# Fitting a Nanobody to a Dioxygenase Ferredoxin

The surface our binder covers is made mostly of β-strands, with neighboring loops and helical stretches, and it mixes hydrophobic side chains with charges of both signs. It belongs to our target, the ferredoxin subunit of 3-phenylpropionate/trans-cinnamate dioxygenase from Ekhidna. The binder is a nanobody, which meets it with the loops CDR1, CDR2 and CDR3.

The target sequence: MKVKLFESQAKAKEVLNDNEPRLVRAEGKEICIVRKGERIFAFQDACAHMGENLHKGKTNYLNEIVCPLHTYRFNMKTGEEAEQRCKSLKVYDIITDSEGIHLEI

The starting nanobody: QVQLQESGGGLVQPGGSLRLSCAASGYDSSYLYQNWVRQAPGEGREWVSGIDWKTGITYYADSVKGRFTIARDNVKNTLYLLMDSLKSDDTAVYYCARSRYILDGRIIFDYWGQGTQVTVSS

The predicted pose of the binder on its target:
Amino acid sequence: MKVKLFESQAKAKEVLNDNEPRLVRAEGKEICIVRKGERIFAFQDACAHMGENLHKGKTNYLNEIVCPLHTYRFNMKTGEEAEQRCKSLKVYDIITDSEGIHLEI
Amino acid sequence: QVQLQESGGGLVQPGGSLRLSCAASGYDSSYLYQNWVRQAPGEGREWVSGIDWKTGITYYADSVKGRFTIARDNVKNTLYLLMDSLKSDDTAVYYCARSRYILDGRIIFDYWGQGTQVTVSS
């Protein structure tokens, strides 16, 4: 199921600040998205360790989302935790085509 | 195709109340979220409130929490916004809108109504 998030890269940059985690609610799911330049990462909002909301966290220079509760770090592309101490996050594909930028759920 | 028509706007004093209605014809289950959005003079559109069609879970912008209530009547296919404790900052054209997602309280919408004016002034 594809959900169009933005009509263009220009719109995505207008709506999303660089490196600022945001919450998307779509198809009954809560998904954290982060824009870095023209890339948009999408992953489950619930931290794999204890379910804390990842959109309330921060990113770092290693392209990781940092959980605000216990500072677990997850790679935003793969969902893998930095020290493999817990399960990976579910990650979602972002698809760009002539119609826009889509979230694949 | 969904067609949307808002009503219930008007002039009201600060502290007053209004109930907005949004009548809809048609239904498309892919548009899971039903929303209220407003636009004040000279400003961009601001999402106000949304409701998940399937679960009934409601969402509110921080600026209206505790003062506004979103509700729906599935039999009449009507969305409501109950506005209490109105302030001058609530002056805007209010639109109902349908969307496939909600982005942190800011929505890119696929269907819009014509809007209804709410003016809060003494």

Every structure and outcome here is a computer model's view of the interface, and none is a laboratory measurement. Residues are numbered sequentially along each chain, without an antibody scheme. Mutations are always in the nanobody, and each mutant is built from and compared with the template, the best design so far.

## 1. Leu32Arg and Tyr33Glu

In CDR1, Leu32 grazes target Glu27, while Tyr33 lies loosely along the target from Arg25 to Gly28. Would you say that Leu32Arg with Tyr33Glu tends to improve binding or spoil it?

It tends to spoil predicted binding, so the template stays. The mutant cannot be placed reliably on the target. A new negative charge near target Glu27 may be unwelcome, but this pair alone cannot tell us which mutation is responsible.

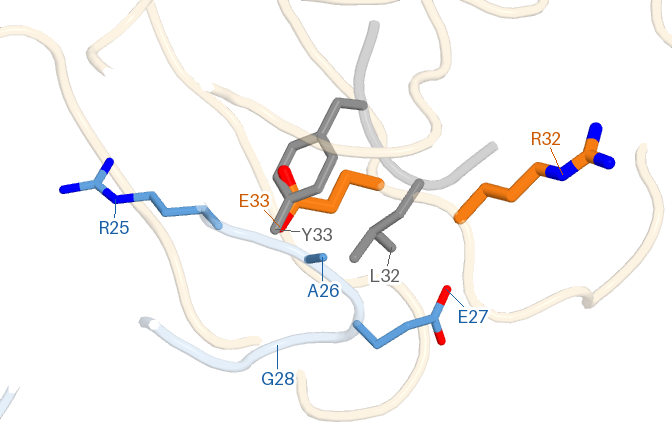
Leu32Arg and Tyr33Glu beside target Arg25 to Gly28, with old side chains gray, new ones orange and target residues blue. Here and below, any dashes link polar atoms that lie close in one sampled model; only those that persist from model to model count as bonds in the text.

## 2. Ile102Asp and Arg106Trp

In CDR3, Ile102 hydrogen-bonds to target Arg25, backbone to backbone, and Arg106 sits near another positive charge, target Arg22. Does the mutant with Ile102Asp and Arg106Trp bind less well than the template?

Yes, far less well in the prediction. There is no trustworthy arrangement to inspect, so we can only suppose that the new charge, the bulky ring or both disturb the loop.

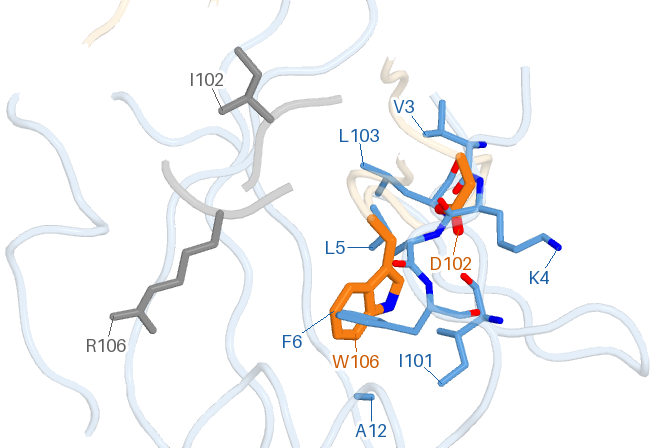
Ile102Asp and Arg106Trp laid onto the template's pose, with target residues including Val3, Lys4, Leu5 and Phe6.

## 3. Leu103Tyr

Leu103, also in CDR3, rests against target Arg22. What happens to binding with Leu103Tyr?

It is expected to go down. The complex is too uncertain for us to read new contacts, though a long, rigid ring may fit poorly in the space leucine occupies.

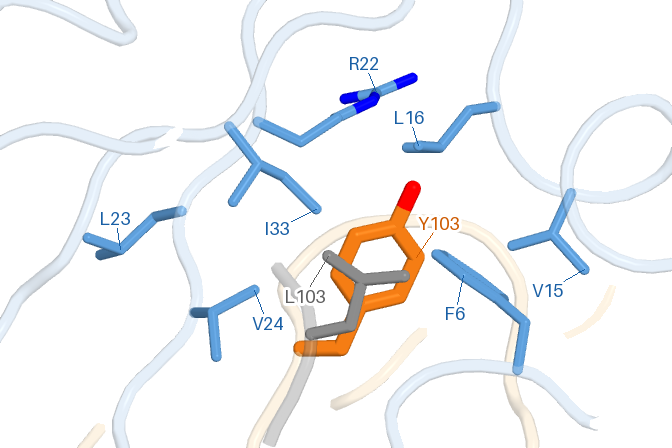
Leu103Tyr among target residues including Phe6, Val15, Arg22 and Val24.

## 4. Tyr101Gly

Tyr101 of CDR3 lies against target Val3, Leu5, Val24 and Ala26, and hydrogen-bonds to the Leu5 backbone. Does the Tyr101Gly mutant hold the target more tightly?

Seemingly not; its modelled grip loosens greatly, and no dependable placement emerges. Glycine has no side chain to cover this hydrophobic patch, and it may also make the loop floppier.

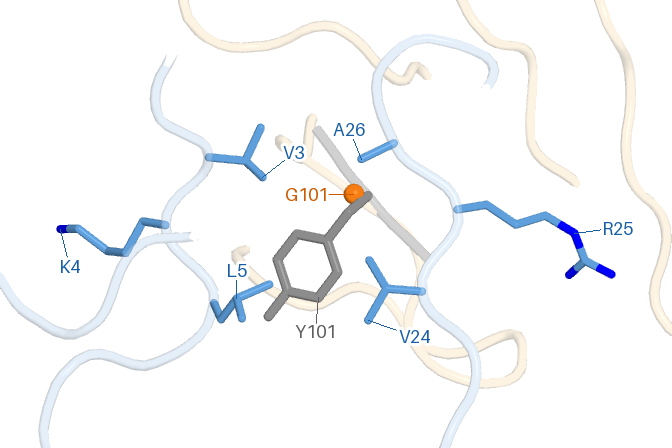
Tyr101Gly with target Val3, Leu5, Val24 and Ala26.

## 5. Leu32Arg

We return to Leu32 and its faint contact with target Glu27. Which word fits binding with Leu32Arg alone: stronger or weaker?

Stronger, by a large predicted margin, and this mutant becomes the template. Arg32 lies against Glu27 and forms a salt bridge with it, while the binder's Tyr33 gains a hydrogen bond to the backbone of target Gly28. The charge pair probably anchors CDR1. It also suggests that Tyr33Glu was the trouble in the first mutant.

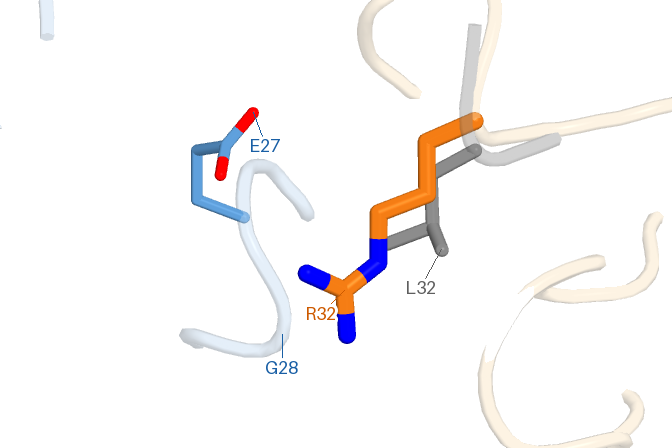
Leu32Arg beside target Glu27 and Gly28.

## 6. Tyr33Phe

Tyr33 now presses on target Arg25 and Ala26 and hydrogen-bonds to the backbone of Glu27 and Gly28. Can you tell me whether Tyr33Phe tends to improve or spoil binding?

It spoils predicted binding badly. Phe33 keeps the packing against Arg25 and Ala26, but the hydrogen bonds vanish. Since the residues differ only by a hydroxyl, those bonds appear to be a major part of what tyrosine contributes.

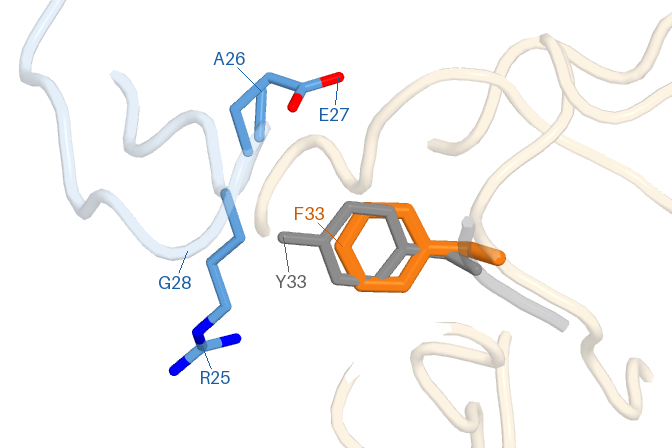
Tyr33Phe alongside target Arg25, Ala26, Glu27 and Gly28.

## 7. Asp104Glu

Asp104 in CDR3 forms a salt bridge with target Arg22, and its backbone hydrogen-bonds to Arg22 and Leu23. It also leans on Leu23 and bonds to that backbone through its side chain. Does the Asp104Glu mutant bind less well than the template?

No, it is predicted to bind better, and we carry it forward. Glu104 keeps the packing and the bonds made by its own backbone, but trades the side-chain links for a salt bridge with target Arg25. The extra methylene plausibly lets the carboxylate reach better-placed partners.

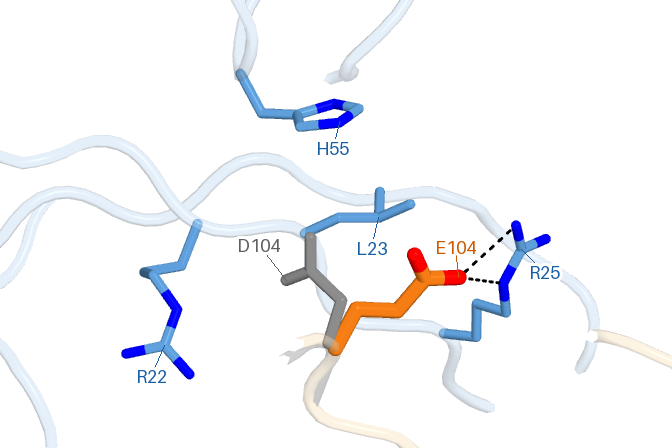
Asp104Glu with target Arg22, Leu23, Arg25 and His55.

## 8. Asp52Phe and Ile108Leu

Asp52 in CDR2 just reaches target Gly28, and Ile108 in CDR3 sits against Glu14 and Val15 of a target helix. What happens to binding when Asp52Phe and Ile108Leu come together?

Computed binding goes up, and both mutations enter the template. Phe52 covers target Glu27 and Gly28, while Leu108 keeps only Val15. Elsewhere, the binder's Arg100 settles against target Lys4 despite their shared charge, Glu104 exchanges its Arg25 salt bridge for a hydrogen bond to target His55, and the Arg106 backbone loses a bond to target Arg22. Replacing an acid near Glu27 with a ring looks helpful, but the pair does not separate the credit.

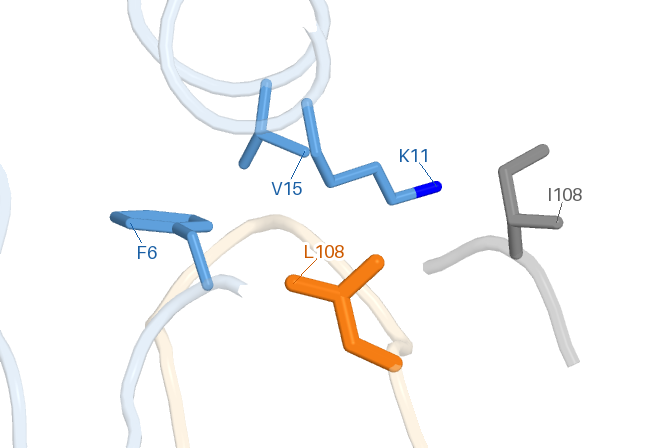
Ile108Leu near target Phe6, Lys11 and Val15, with the earlier binder laid onto the new pose.

## 9. Phe52Asp

Phe52Asp puts aspartate back where the ring lies over target Glu27 and Gly28, leaving the binder's Leu108 in place. Does this mutant hold on more tightly?

Seemingly not; its predicted grip loosens. Asp52 only skims Gly28. In CDR3, the shifts at Arg100, Glu104 and Arg106 reverse, and Ile102 gains packing against target Arg25. This isolates a benefit of Phe52, probably from covering the target loop without bringing a negative charge to it.

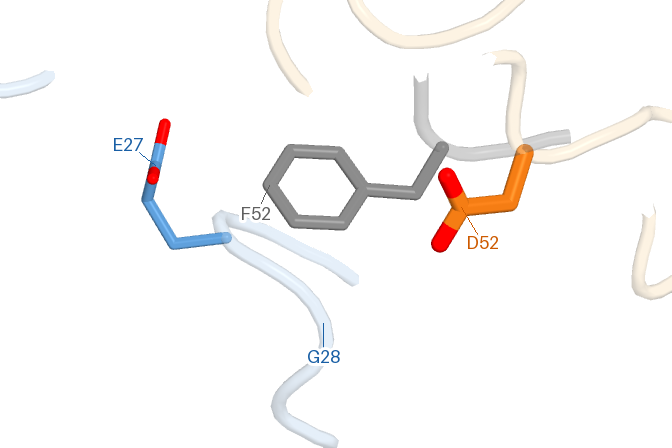
Phe52Asp next to target Glu27 and Gly28.

## 10. Ile57Leu and Leu108Ile

Ile57 in CDR2 brushes target Gly28, and Leu108 rests on target Val15. Pick the word for binding with Ile57Leu and Leu108Ile: stronger or weaker?

Weaker, as modelled. Leu57 still brushes Gly28 and Ile108 still rests on Val15, so the contacts do not explain the loss, and neither mutation can be singled out.

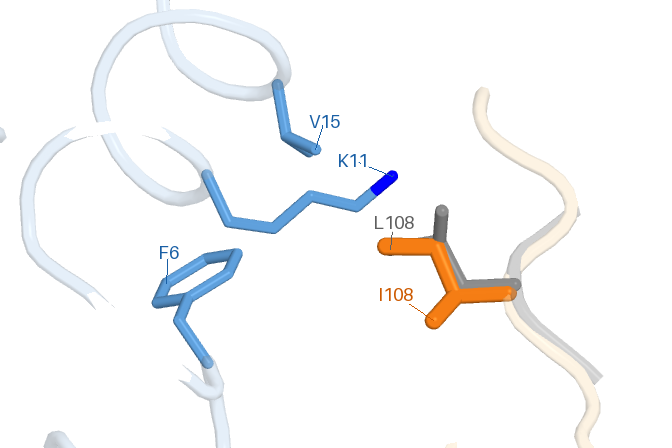
Leu108Ile with target Phe6, Lys11 and Val15.

## 11. Ile57Met

Stay with Ile57, at the fringe of the interface by target Gly28. Would you expect Ile57Met to improve binding or spoil it?

It seems to do neither in the prediction, and the template keeps isoleucine. Met57 makes no lasting contact with the target, which suggests that the light touch on Gly28 is worth little.

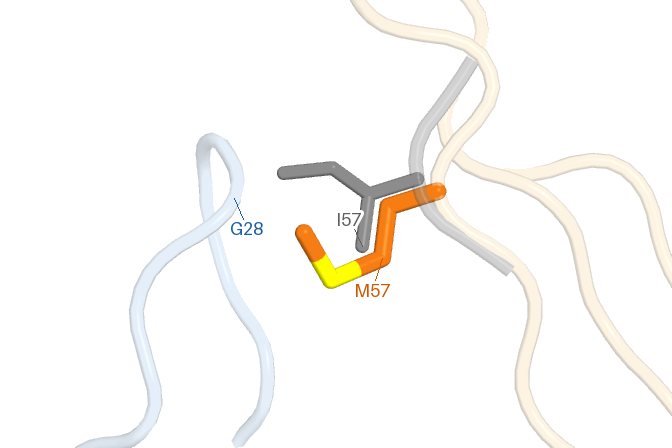
Ile57Met near target Gly28.

## 12. Tyr59Arg and Tyr101Ile

Tyr59 in CDR2 lies against target Arg25, while Tyr101 covers the target's hydrophobic patch and bonds to its Leu5 backbone. Does the mutant with Tyr59Arg and Tyr101Ile bind less well than the template?

Yes, it is computed to bind much less well. Arg59 gains a salt bridge with target Glu30, but holds its positive charge against Arg25. Ile101 retains target Leu5, Val24 and Ala26 while losing Val3 and the hydrogen bond. The binder also loses Arg100's packing on target Lys4 and Glu104's bond to target His55. Either mutation could be costly, and the new salt bridge evidently does not compensate.

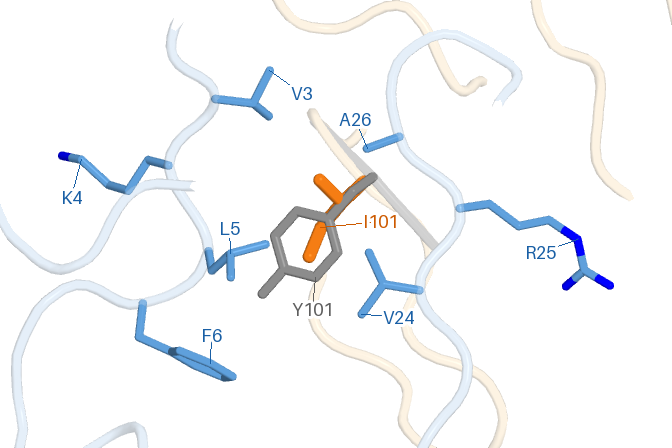
Tyr101Ile with target residues including Val3, Leu5, Val24 and Ala26.

## 13. Arg32Pro

In this template, Arg32 touches target Met1 as well as its salt-bridge partner, Glu27. What happens to binding with Arg32Pro?

It is predicted to fall. Pro32 hardly reaches Glu27, which pairs with the binder's Lys54 instead, and Arg100 gains a hydrogen bond to the backbone of target Lys4 as their charges separate. These adjustments apparently cannot replace arginine's reach and charge, and proline may also constrain CDR1.

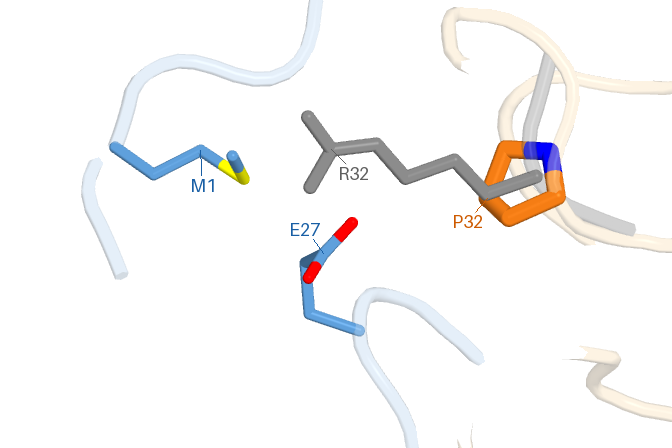
Arg32Pro with target Met1 and Glu27.

## 14. Arg32Val and Arg100Glu

Arg32 pairs with target Glu27 and touches Met1, whereas Arg100 lies against the positive target Lys4. Does the mutant with Arg32Val and Arg100Glu hold on more tightly?

Apparently not; its computed hold slackens. Val32 has no stable contact, and Glu100 merely grazes target Ala26, making no salt bridge with Lys4. The binder's Tyr33 and Arg106 gain bonds to the target backbone at Ala26 and Leu5 respectively, Leu103 meets target Phe6, and Leu108 leaves target Val15. Losing Arg32 is a plausible cause, as with proline, but Glu100 may contribute.

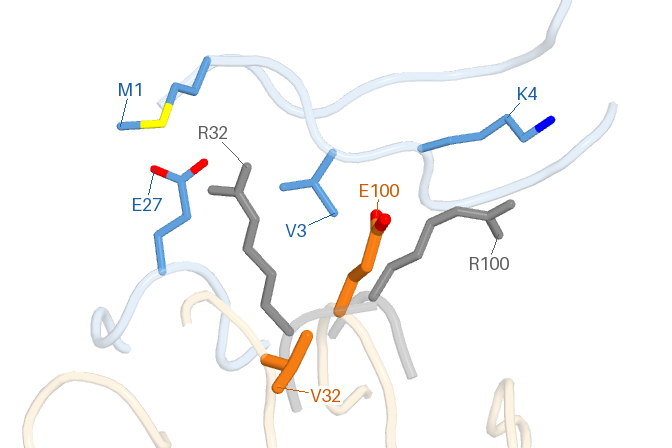
Arg32Val and Arg100Glu with target Met1, Val3, Lys4 and Glu27.

## 15. Tyr59Asn and Arg100Leu

Tyr59 leans on target Arg25, and Arg100 on target Lys4. With Tyr59Asn and Arg100Leu, is binding stronger or weaker?

Much weaker, according to the prediction. Asn59 still touches Arg25, while Leu100 finds no regular partner. Asparagine may be a poor substitute for a broad ring against arginine, or the packing on Lys4 may matter despite the like charges. We cannot tell these apart here.

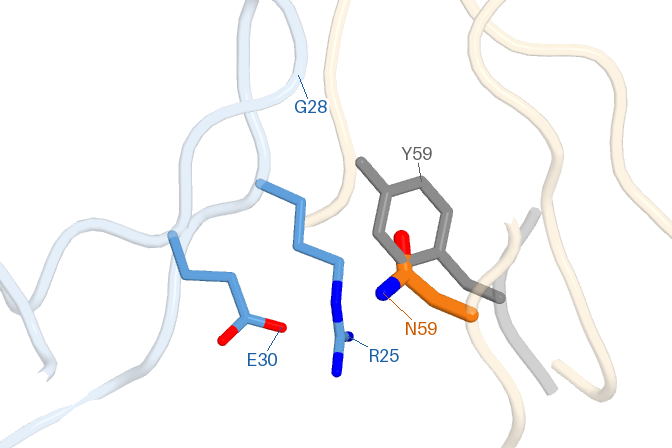
Tyr59Asn with target Arg25, Gly28 and Glu30.

## 16. Tyr101Val

Recall that Tyr101 spans target Val3, Leu5, Val24 and Ala26 and bonds to the Leu5 backbone. Could you say whether Tyr101Val tends to improve or spoil binding?

It tends to spoil modelled binding. Like isoleucine, valine misses Val3 and the hydrogen bond while keeping the rest. The binder's Ile102 and Leu103 gain packing on target Arg25 and Phe6 respectively, and Glu104 switches from target His55 to Arg25. Hydrophobicity alone seems insufficient without tyrosine's length and hydroxyl.

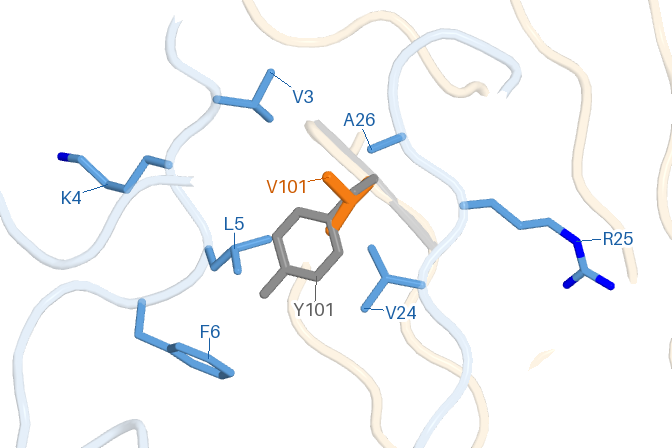
Tyr101Val with target Val3 to Phe6 and Val24 to Ala26.

## 17. Arg100Glu and Ile102Glu

Arg100 sits against target Lys4, and Ile102 shares a backbone hydrogen bond with target Arg25. Does the mutant with Arg100Glu and Ile102Glu bind less well than the template?

Yes, predicted binding falls sharply. Glu102 keeps the backbone bond and even adds a salt bridge with Arg25, but Glu100 only skims target Lys2 and Val3, and the binder's Tyr33 loses its bond to the backbone of target Glu27. Those losses may outweigh the new charge pair, though we cannot assign the damage to one mutation.

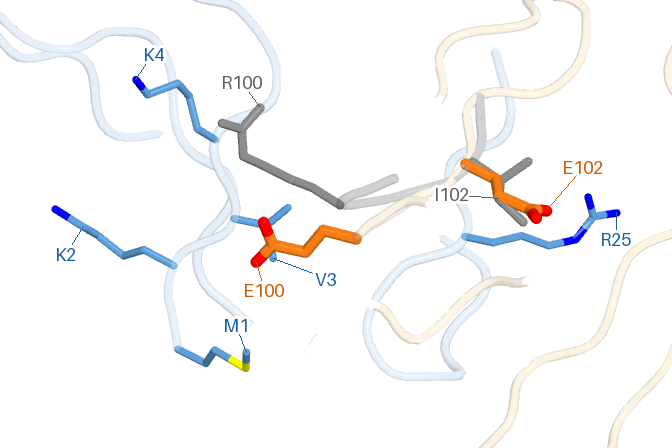
Arg100Glu and Ile102Glu with target Met1 to Lys4 and Arg25.

## What does this target want from a binder?

The best design overall is mutant 8, carrying Leu32Arg, Asp52Phe, Asp104Glu and Ile108Leu. It is predicted to bind far better than the starting nanobody, and its interface is modelled with confidence.

Its sequence: QVQLQESGGGLVQPGGSLRLSCAASGYDSSYRYQNWVRQAPGEGREWVSGIFWKTGITYYADSVKGRFTIARDNVKNTLYLLMDSLKSDDTAVYYCARSRYILEGRILFDYWGQGTQVTVSS

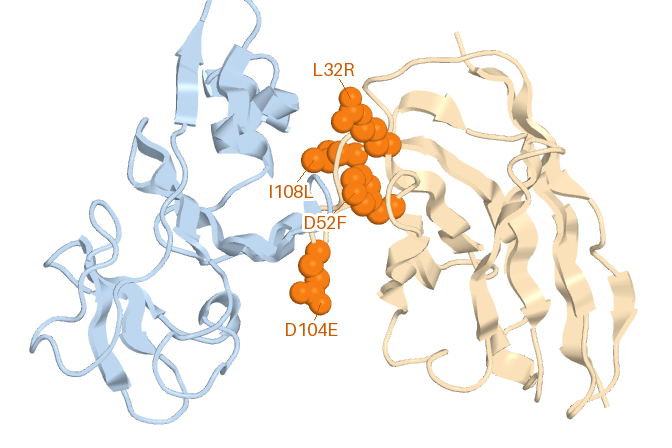
The whole final complex, with the target pale blue, the binder pale orange and side chains that differ from the start as orange spheres.

Around the target's Glu27 and Gly28 loop, the predictions favor a long positive side chain at binder position 32, a tyrosine at 33 whose hydroxyl reaches the backbone, and phenylalanine over aspartate at 52.

Along the target's strands, they favor tyrosine at binder position 101, where it both covers the hydrophobic patch and bonds to the backbone. Leucine is preferred to tyrosine at 103, and glutamate to aspartate at 104, while the backbones of 102 and 104 pair with target Arg25 and Leu23. The case for the binder's Tyr59, Arg100, Ile102, Arg106 and Leu108 is less certain, because they change only alongside other mutations. Position 57, at the rim, tolerates methionine.

The predictions argue against shrinking Tyr101, removing the hydroxyl of Tyr33 or giving up Arg32. They also give no support to adding acids at 100 or 102 simply because positive target residues lie nearby: a mutant can gain a salt bridge and still be predicted to bind far less well.